The antibody Fv covered a largely hydrophobic surface of a PPPDE domain-containing protein from Opisthokonta, formed by a helical stretch near the N terminus, neighbouring loops and the C-terminal tail. All structures were computer models, and the effects on binding were predicted from them rather than measured.

Target sequence: MTSEKVTLYLYDLSRGLAKIYSQQLTGQQFEGIWHTAIVVYGTEYYYASGIQTAIPGQTHHGQPYKTFDMGETFIPKDVFLEFLQDISPRYTEKTYDLFEHNCNNFSNEVSQFLTGKNIPEFITNLPREALNT

Starting Fv: VH: EVQLVESGGGLVQPGGSLRLSCAASGFTFSSYAMSWVRQAPGKGLEWVSVITTGGTTNYADSVKGRFTISRHNSKNTLYLQMNSLRAEDTAVYYCARTRLALGVWGQGTTVTVSS VL: DIVMTQSPSFLSASVGDRVTITCRASQGIHDLLLAWYQQKPGKAPKLLIYAASILQSGVPSRFSGSGSGTEFTLTISSLQPEDFATYYCQQFDFSLSYTFGQGTKLEIK

Predicted complex (target, then binder):
């Protein structure tokens, strides 16, 4: 029985600056501006303008802020790729939504499929009130 | 209701100085960051400067060392002190209420730097 | 520094057309940090869309924004006479820097 390690890469797209300046700029404290990806089968998978793949750690997001061990999967790669094809119509450029259907929602669905675990809850919390203009 | 009104624009010689003001009303001024944005005749928008609620400032490279942004929260007023003015500083200057986007803009005040 | 490049710089279109304007960032940015503005001649800019896809209050539903990472689009689904204007994208950097694209002038054909 062959298993694969499943890792969540967490990126702070503000590179630490949201923690410093978010309160002064928005009236709300952010600890970061979070993007995530799932690393499994030697490949980084994430949602942006559709489902994307990359060599782990070599996306335009820079270095991961933190990584999380999501456990192991016994699902073969070919079954996973079939799963990605099946969900791909829900993860397009037009379906992307900052609060309800973003890269972190994709990572959570993939983590659930591979390991049965949710990603850490703090990653998906972005208060809508912080965007008052 | 929410309003920003710029003033203090005018004609000035190169090397001169000018102070712009922006009067704010209809919102809690001290709770918002504020920016200056300029537009040269026939050109696009150029961000100039920001001041946060905590008083931290930043400037576009083109104006660093010459322009100073400041605010007086009890007067609901934003300022831009412009020193060592150059012909390329000729523009309409807008103040803008700032969060992660520039949600409210004033009407602009015109600065002309010419011999 | 992040450079924002719009395409096209100039666009001629007819009332009723579907119009798409593209903004490219020189490096990936979070959608939260991307906005679109409309400016008519002699007027101040007006915020249309913030956080890449959220319409500002009072903006007609024919305007929409999409994209993520390095490429963002503004779409006008059915062009109206009042939509002839110059459009700017803009990104925010938490290092307290705001960068505009060079603008796209939309004219009547």
């Amino acid at each position: 029985m062959t298993s694969e390690k499943v890792t969540l890469y967490l990126y702070d797209l503000s590179r630490g600056l949201a923690k410093i300046y978010s309160q002064q700029l928005t009236g709300q404290q952010f600890e970061g501006i979070w993007h995530t990806a799932i690393v499994v089968y030697g490949t980084e998978y994430y949602y942006a303008s559709g489902i994307q793949t990359a060599i782990p750690g070599q996306t335009h997001h820079g270095q991961p802020y933190k990584t999380f061990d999501m456990g192991e999967t016994f699902i073969p790669k070919d079954v996973f790729l079939e799963f990605l094809q099946d969900i791909s119509p829900r993860y397009t450029e037009k379906t992307y939504d900052l609060f309800e259907h973003n890269c972190n929602n994709f990572s959570n669905e993939v983590s659930q499929f591979l390991t049965g675990k949710n990603i850490p809850e703090f990653i998906t919390n972005l208060p809508r009130e912080a965007l008052n203009t | 209701e929410v309003q920003l009104v710029e003033s203090g624009g005018g004609l000035v010689q190169p090397g001169g100085s000018l102070r712009l003001s922006c009067a704010a009303s209809g919102f809690t001024f001290s709770s918002y960051a504020m920016s200056w944005v300029r537009q040269a005749p026939g050109k696009g928008l150029e961000w100039v400067s920001v001041i946060t609620t905590g008083g931290t400032t930043n400037y576009a490279d083109s104006v660093k060392g010459r322009f100073t942004i400041s605010r007086h929260n009890s007067k609901n007023t934003l300022y831009l002190q412009m020193n060592s003015l150059r012909a390329e500083d000729t523009a309409v200057y807008y103040c803008a209420r700032t969060r992660l986007a520039l949600g409210v803009w004033g009407q602009g005040t015109t600065v002309t730097v010419s011999s | 520094d992040i450079v924002m490049t719009q395409s096209p710089s100039f666009l001629s279109a007819s009332v009723g057309d579907r119009v798409t304007i593209t903004c490219r960032a020189s490096q990936g940015i979070h959608d939260l940090l991307l906005a679109w503005y409309q400016q008519k001649p002699g007027k101040a800019p007006k915020l249309l869309i913030y956080a890449a896809s959220i319409l500002q209050s009072g903006v007609p539903s024919r305007f929409s924004g999409s994209g993520s990472g390095t490429e963002f689009t503004l779409t006008i689904s059915s062009l109206q006479p009042e939509d002839f204007a110059t459009y700017y994208c803009q990104q925010f950097d938490f290092s307290l820097s705001y960068t505009f694209g060079q603008g796209t002038k939309l004219e009547i054909k």

Binder residues are marked HC (heavy chain) or LC (light chain) and numbered sequentially along each chain; unmarked residues belong to the target. Each variant was built on and compared with the template, the best design up to that point.

## Variant 1

HC R99L with LC F94D was predicted to impair binding. The arginine had hydrogen-bonded to the T26 backbone, while the phenylalanine had lain against S14, L17, A18, S22, L25 and I33. The variant could not be placed reliably. Losing a hydrogen-bond donor or putting charge into a nonpolar patch could each have been responsible.

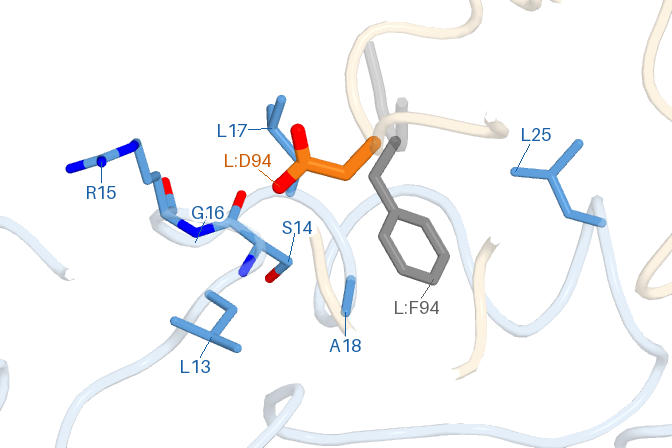
LC F94D overlaid on the template's pose near L17, A18 and L25, with the old side chain gray, the new one orange and target residues blue. Here and below, any dashes link polar atoms that lie close in one sampled model; only those that persist from model to model count as bonds in the text.

## Variant 2

Combining HC R97Y and LC I54F was predicted to impair binding. In the template, HC R97 had only grazed T133, and LC I54 in CDR-L2 had rested against F99. No dependable model of the new contacts emerged, so crowding by the two rings remained a conjecture.

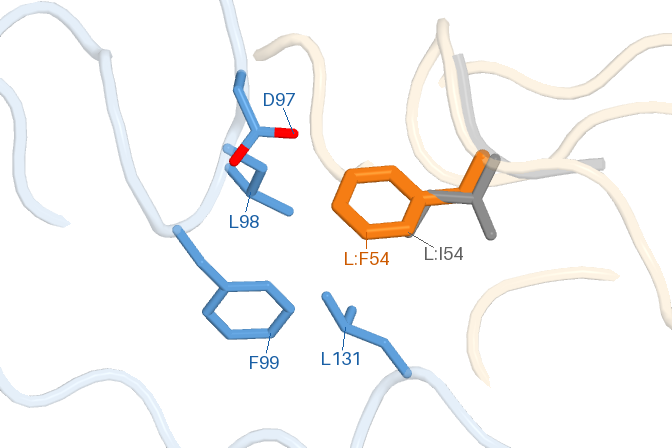
LC I54F beside target D97, L98, F99 and L131.

## Variant 3

The CDR-L3 mutations LC F94I and LC L96M were predicted to impair binding. LC F94 had reached from the N-terminal helical stretch to I33, and LC L96 had met Y21 and L25. The new binding geometry was uncertain, but both replacements were nonpolar, suggesting that hydrophobicity alone was insufficient.

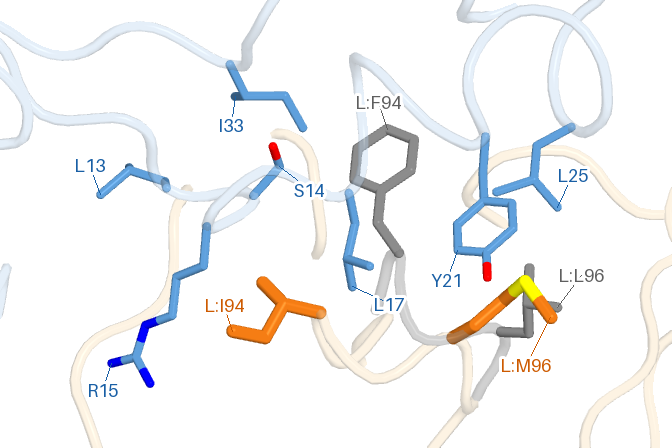
LC F94I and LC L96M with target L17, Y21, L25 and I33.

## Variant 4

LC D31S with LC F92W was predicted to improve binding, and this variant became the template. In CDR-L1, the aspartate's packing against Y96 gave way to marginal serine contacts with Y96 and L98. In CDR-L3, tryptophan kept the L25 contact and also reached T26.

Elsewhere, HC R99 gained a hydrogen bond to N132, HC L100 met L131 and LC L32 met F30, while HC T53 and HC T56 each lost a hydrogen bond to Q24 and LC F94 left L25. The larger ring or the removed charge may have helped, but their effects were not separated.

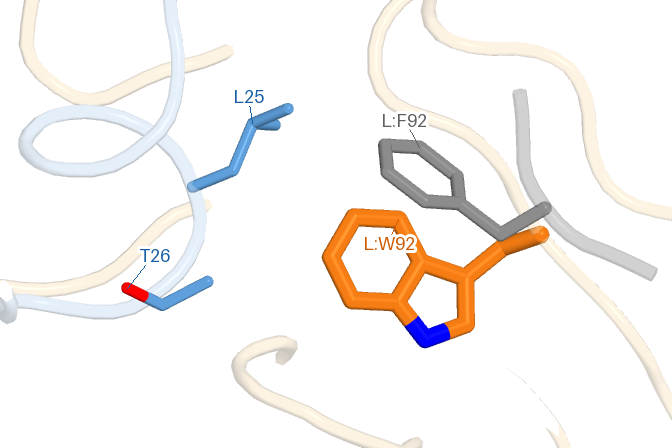
LC F92W next to target L25 and T26.

## Variant 5

Binding was predicted to be greatly impaired by HC R99S with LC L96Y. The arginine had linked T26 and N132 through hydrogen bonds, and the leucine had contacted Y21 and L25. Serine was probably too short for that span and tyrosine possibly too bulky, although no reliable complex was available to confirm either idea.

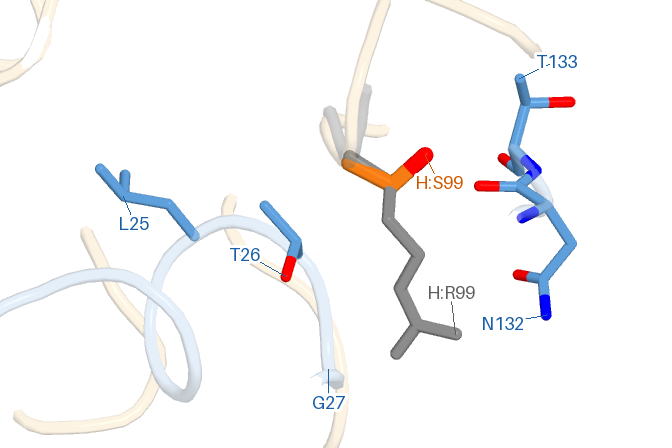
HC R99S overlaid on the template's pose, with target T26, N132 and T133.

## Variant 6

Together, HC G54R and LC L33F were predicted to improve binding, and both were carried forward. The CDR-H2 arginine lay against Q24, which glycine had scarcely reached. The CDR-L1 phenylalanine met I33, whereas leucine had made no consistent contact. HC T56 regained its hydrogen bond to Q24, and HC R97 lost one to the T133 backbone. Added packing at either site plausibly explained the gain.

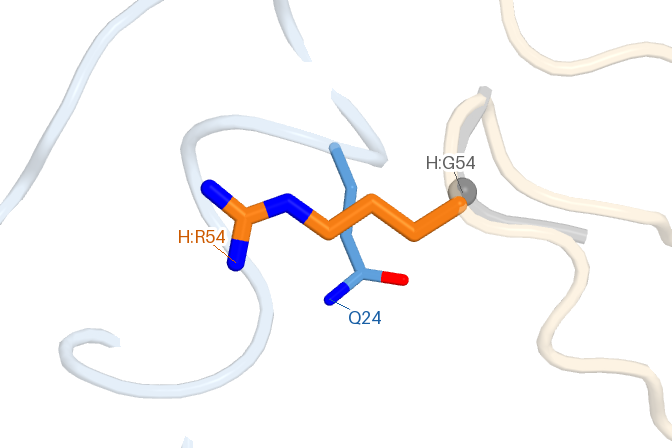
HC G54R alongside target Q24.

## Variant 7

The pair HC A33N and LC S31E was predicted to impair binding severely. The small original residues, in CDR-H1 and CDR-L1, had sat against L25 and L98, respectively. The variant's placement was unresolved, but larger polar or charged groups may have been poor neighbours for these leucines.

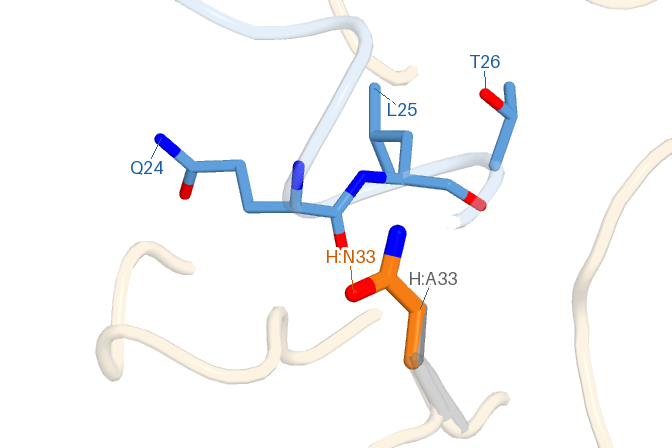
HC A33N superimposed on the template's pose near Q24, L25 and T26.

## Variant 8

LC L32V with LC Y98V was predicted to impair binding strongly. LC V32 retained the leucine's contacts with target L98 and L131, and LC V98 lost only a glancing contact with L25, so the direct contacts explained little. Indirect changes may have mattered: HC A33 left L25, HC T56 left Y21 and HC R99 lost its N132 hydrogen bond, although LC H30 gained L13 and LC F94 gained L25.

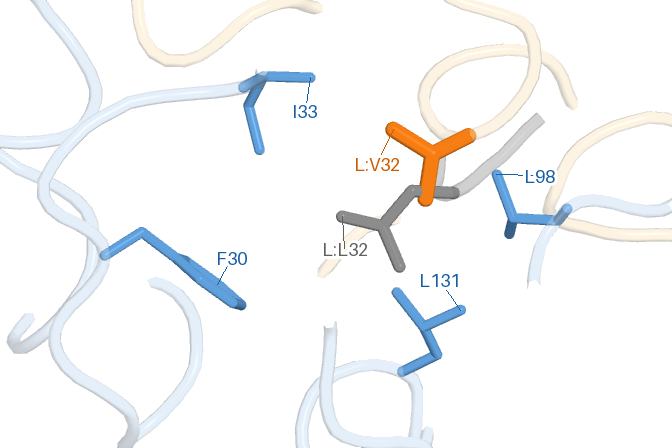
LC L32V among target F30, I33, L98 and L131.

## Variant 9

HC G103Y in CDR-H3 and LC Y50F in the framework were together predicted to impair binding. The HC mutation exchanged a faint contact with T133 for one with L131. LC F50 kept L131 and N132 but lost T133. The LC L47 contact with T133 also disappeared, as did hydrogen bonds from LC Q56 to T133 and HC R99 to N132, suggesting a looser hold on the tail.

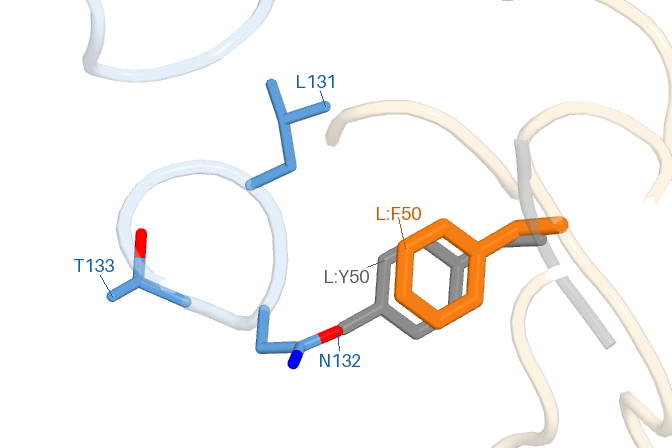
LC Y50F with target L131, N132 and T133.

## Variant 10

Introducing HC R99F and LC S31K was predicted to impair binding greatly, and no trustworthy pose was obtained. A phenyl ring could not supply the arginine's hydrogen bonds to T26 and N132, and lysine brought charge where serine had adjoined target L98. Either could have contributed.

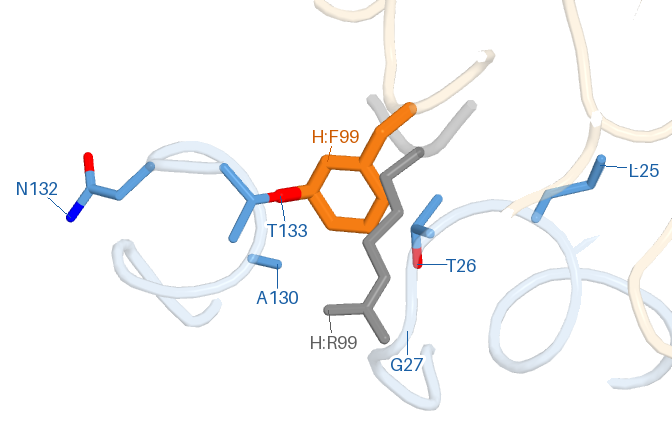
HC R99F near target T26, N132 and T133.

## Variant 11

HC G103Y with LC F94W was predicted to impair binding severely. The glycine had only brushed T133, whereas the phenylalanine had nestled among L17, A18, Y21, S22, T26, F30 and I33. Tryptophan may have overfilled that site, but the new contacts could not be established, and HC G103Y had also appeared in the unfavorable variant 9.

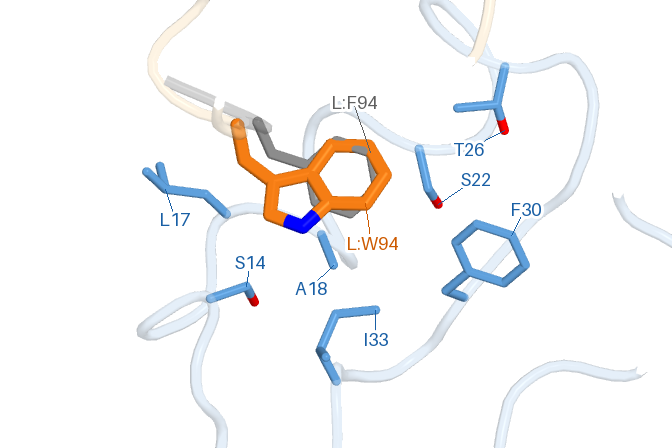
LC F94W amid target L17, A18, S22, F30 and I33.

## Variant 12

On its own, HC R99H was predicted to impair binding strongly. Histidine preserved the hydrogen bond to the T26 backbone and the packing against T26 and T133, but not the hydrogen bond to N132. Contacts of LC L47 with T133, LC Y50 with N132 and LC I54 with R128 were also lost. Arginine's length and charged, hydrogen-bonding tip therefore seemed to help secure the target's C-terminal region.

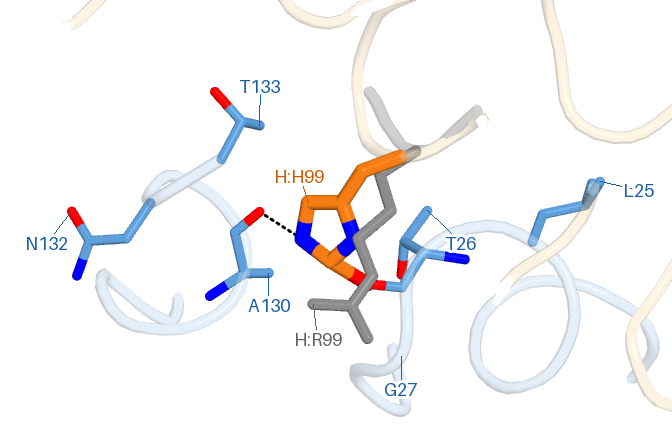
HC R99H beside target T26, N132 and T133.

## Variant 13

For HC V50I with LC L32T, a large impairment of binding was predicted. HC V50 in CDR-H2 had made slight contact with L25, while LC L32 had lain against target L98 and L131. The complex could not be modelled with confidence. As in variant 8, a shorter, β-branched residue may have fitted poorly at LC position 32, though neither variant tested this alone.

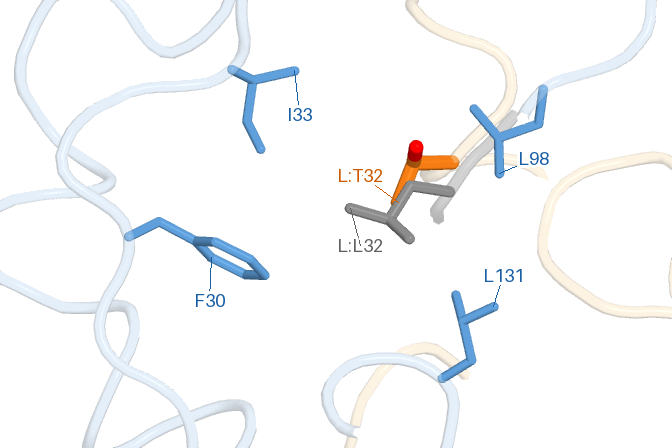
LC L32T with target F30, I33, L98 and L131.

## Variant 14

The single CDR-H3 mutation HC L100M was predicted to improve binding and entered the template. Methionine maintained the leucine's contacts with T26 and L131, and added both packing and a backbone-to-backbone hydrogen bond with N132, while LC W92 lost contact with L25. The flexible, unbranched side chain may have let the loop settle closer to the tail.

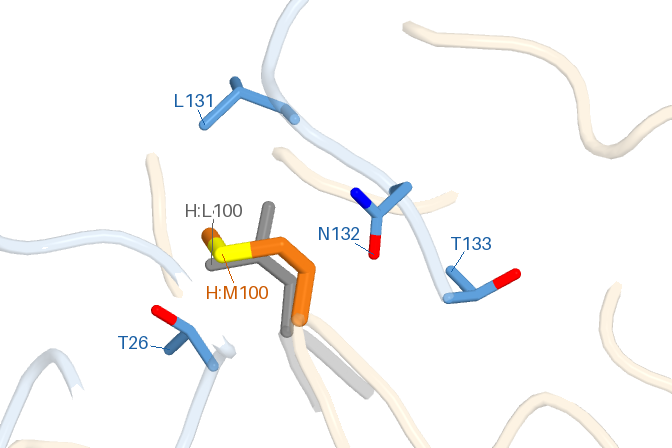
HC L100M among target T26, L131, N132 and T133.

## Variant 15

HC R99P combined with LC L96V was predicted to impair binding greatly. Proline removed the side chain that had hydrogen-bonded to T26 and N132 and may have distorted CDR-H3. Valine shortened the residue that had touched Y21 and L25. Without a credible pose, the cause remained uncertain.

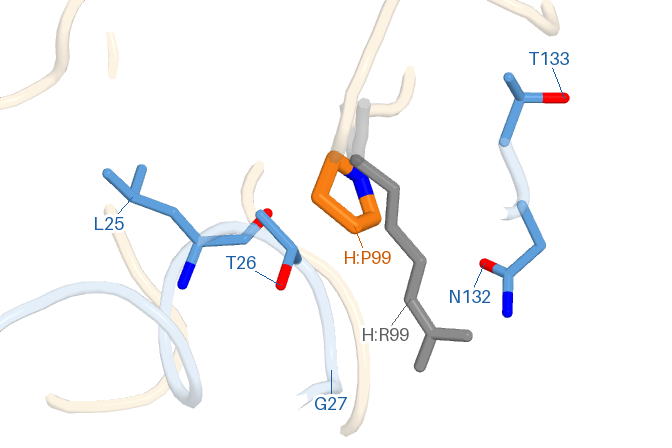
HC R99P overlaid on the template's pose near T26, N132 and T133.

## Resulting design and target preferences

Variant 14 was the best design overall and was predicted to bind far better than the starting Fv. It carried HC G54R, HC L100M, LC D31S, LC L33F and LC F92W.

Final Fv: VH: EVQLVESGGGLVQPGGSLRLSCAASGFTFSSYAMSWVRQAPGKGLEWVSVITTRGTTNYADSVKGRFTISRHNSKNTLYLQMNSLRAEDTAVYYCARTRMALGVWGQGTTVTVSS VL: DIVMTQSPSFLSASVGDRVTITCRASQGIHSLFLAWYQQKPGKAPKLLIYAASILQSGVPSRFSGSGSGTEFTLTISSLQPEDFATYYCQQWDFSLSYTFGQGTKLEIK

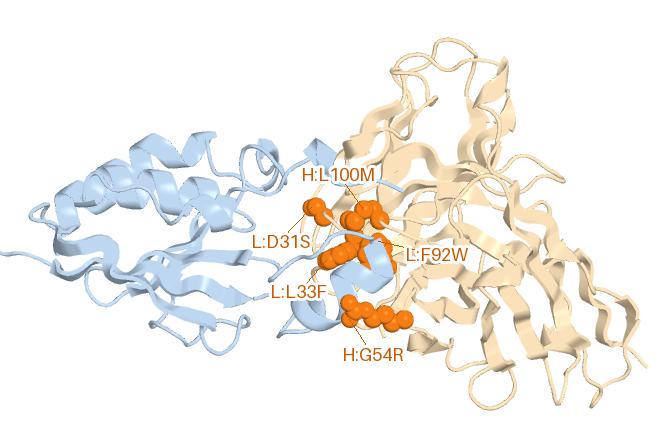
The whole final complex, with the target pale blue, the binder pale orange and side chains that differ from the start as orange spheres.

The predictions favored a binder that bridged the target's helical stretch and its tail. In CDR-H3, this meant arginine at HC 99, hydrogen-bonding to T26 and N132, and methionine at HC 100, the only gain traced to a single mutation. LC L47, LC Y50 and LC Q56 also held the tail, with the aliphatic LC I54 against F99, R128 and L131.

Around the helical stretch, the models favored phenylalanine at LC 94, leucine at LC 96, a small residue at HC 33 and CDR-H2 threonines hydrogen-bonding to Q24. Leucine at LC 32 suited the nonpolar patch of F30, L98 and L131. Aromatic residues at LC 92 and LC 33 were favored in combination with LC S31 and HC R54, respectively.

The predictions argued most directly against replacing HC R99. Evidence from paired mutations also discouraged reshaping LC F94 or LC L96, shortening LC L32, placing long charged residues at LC 31 and putting tyrosine at HC 103.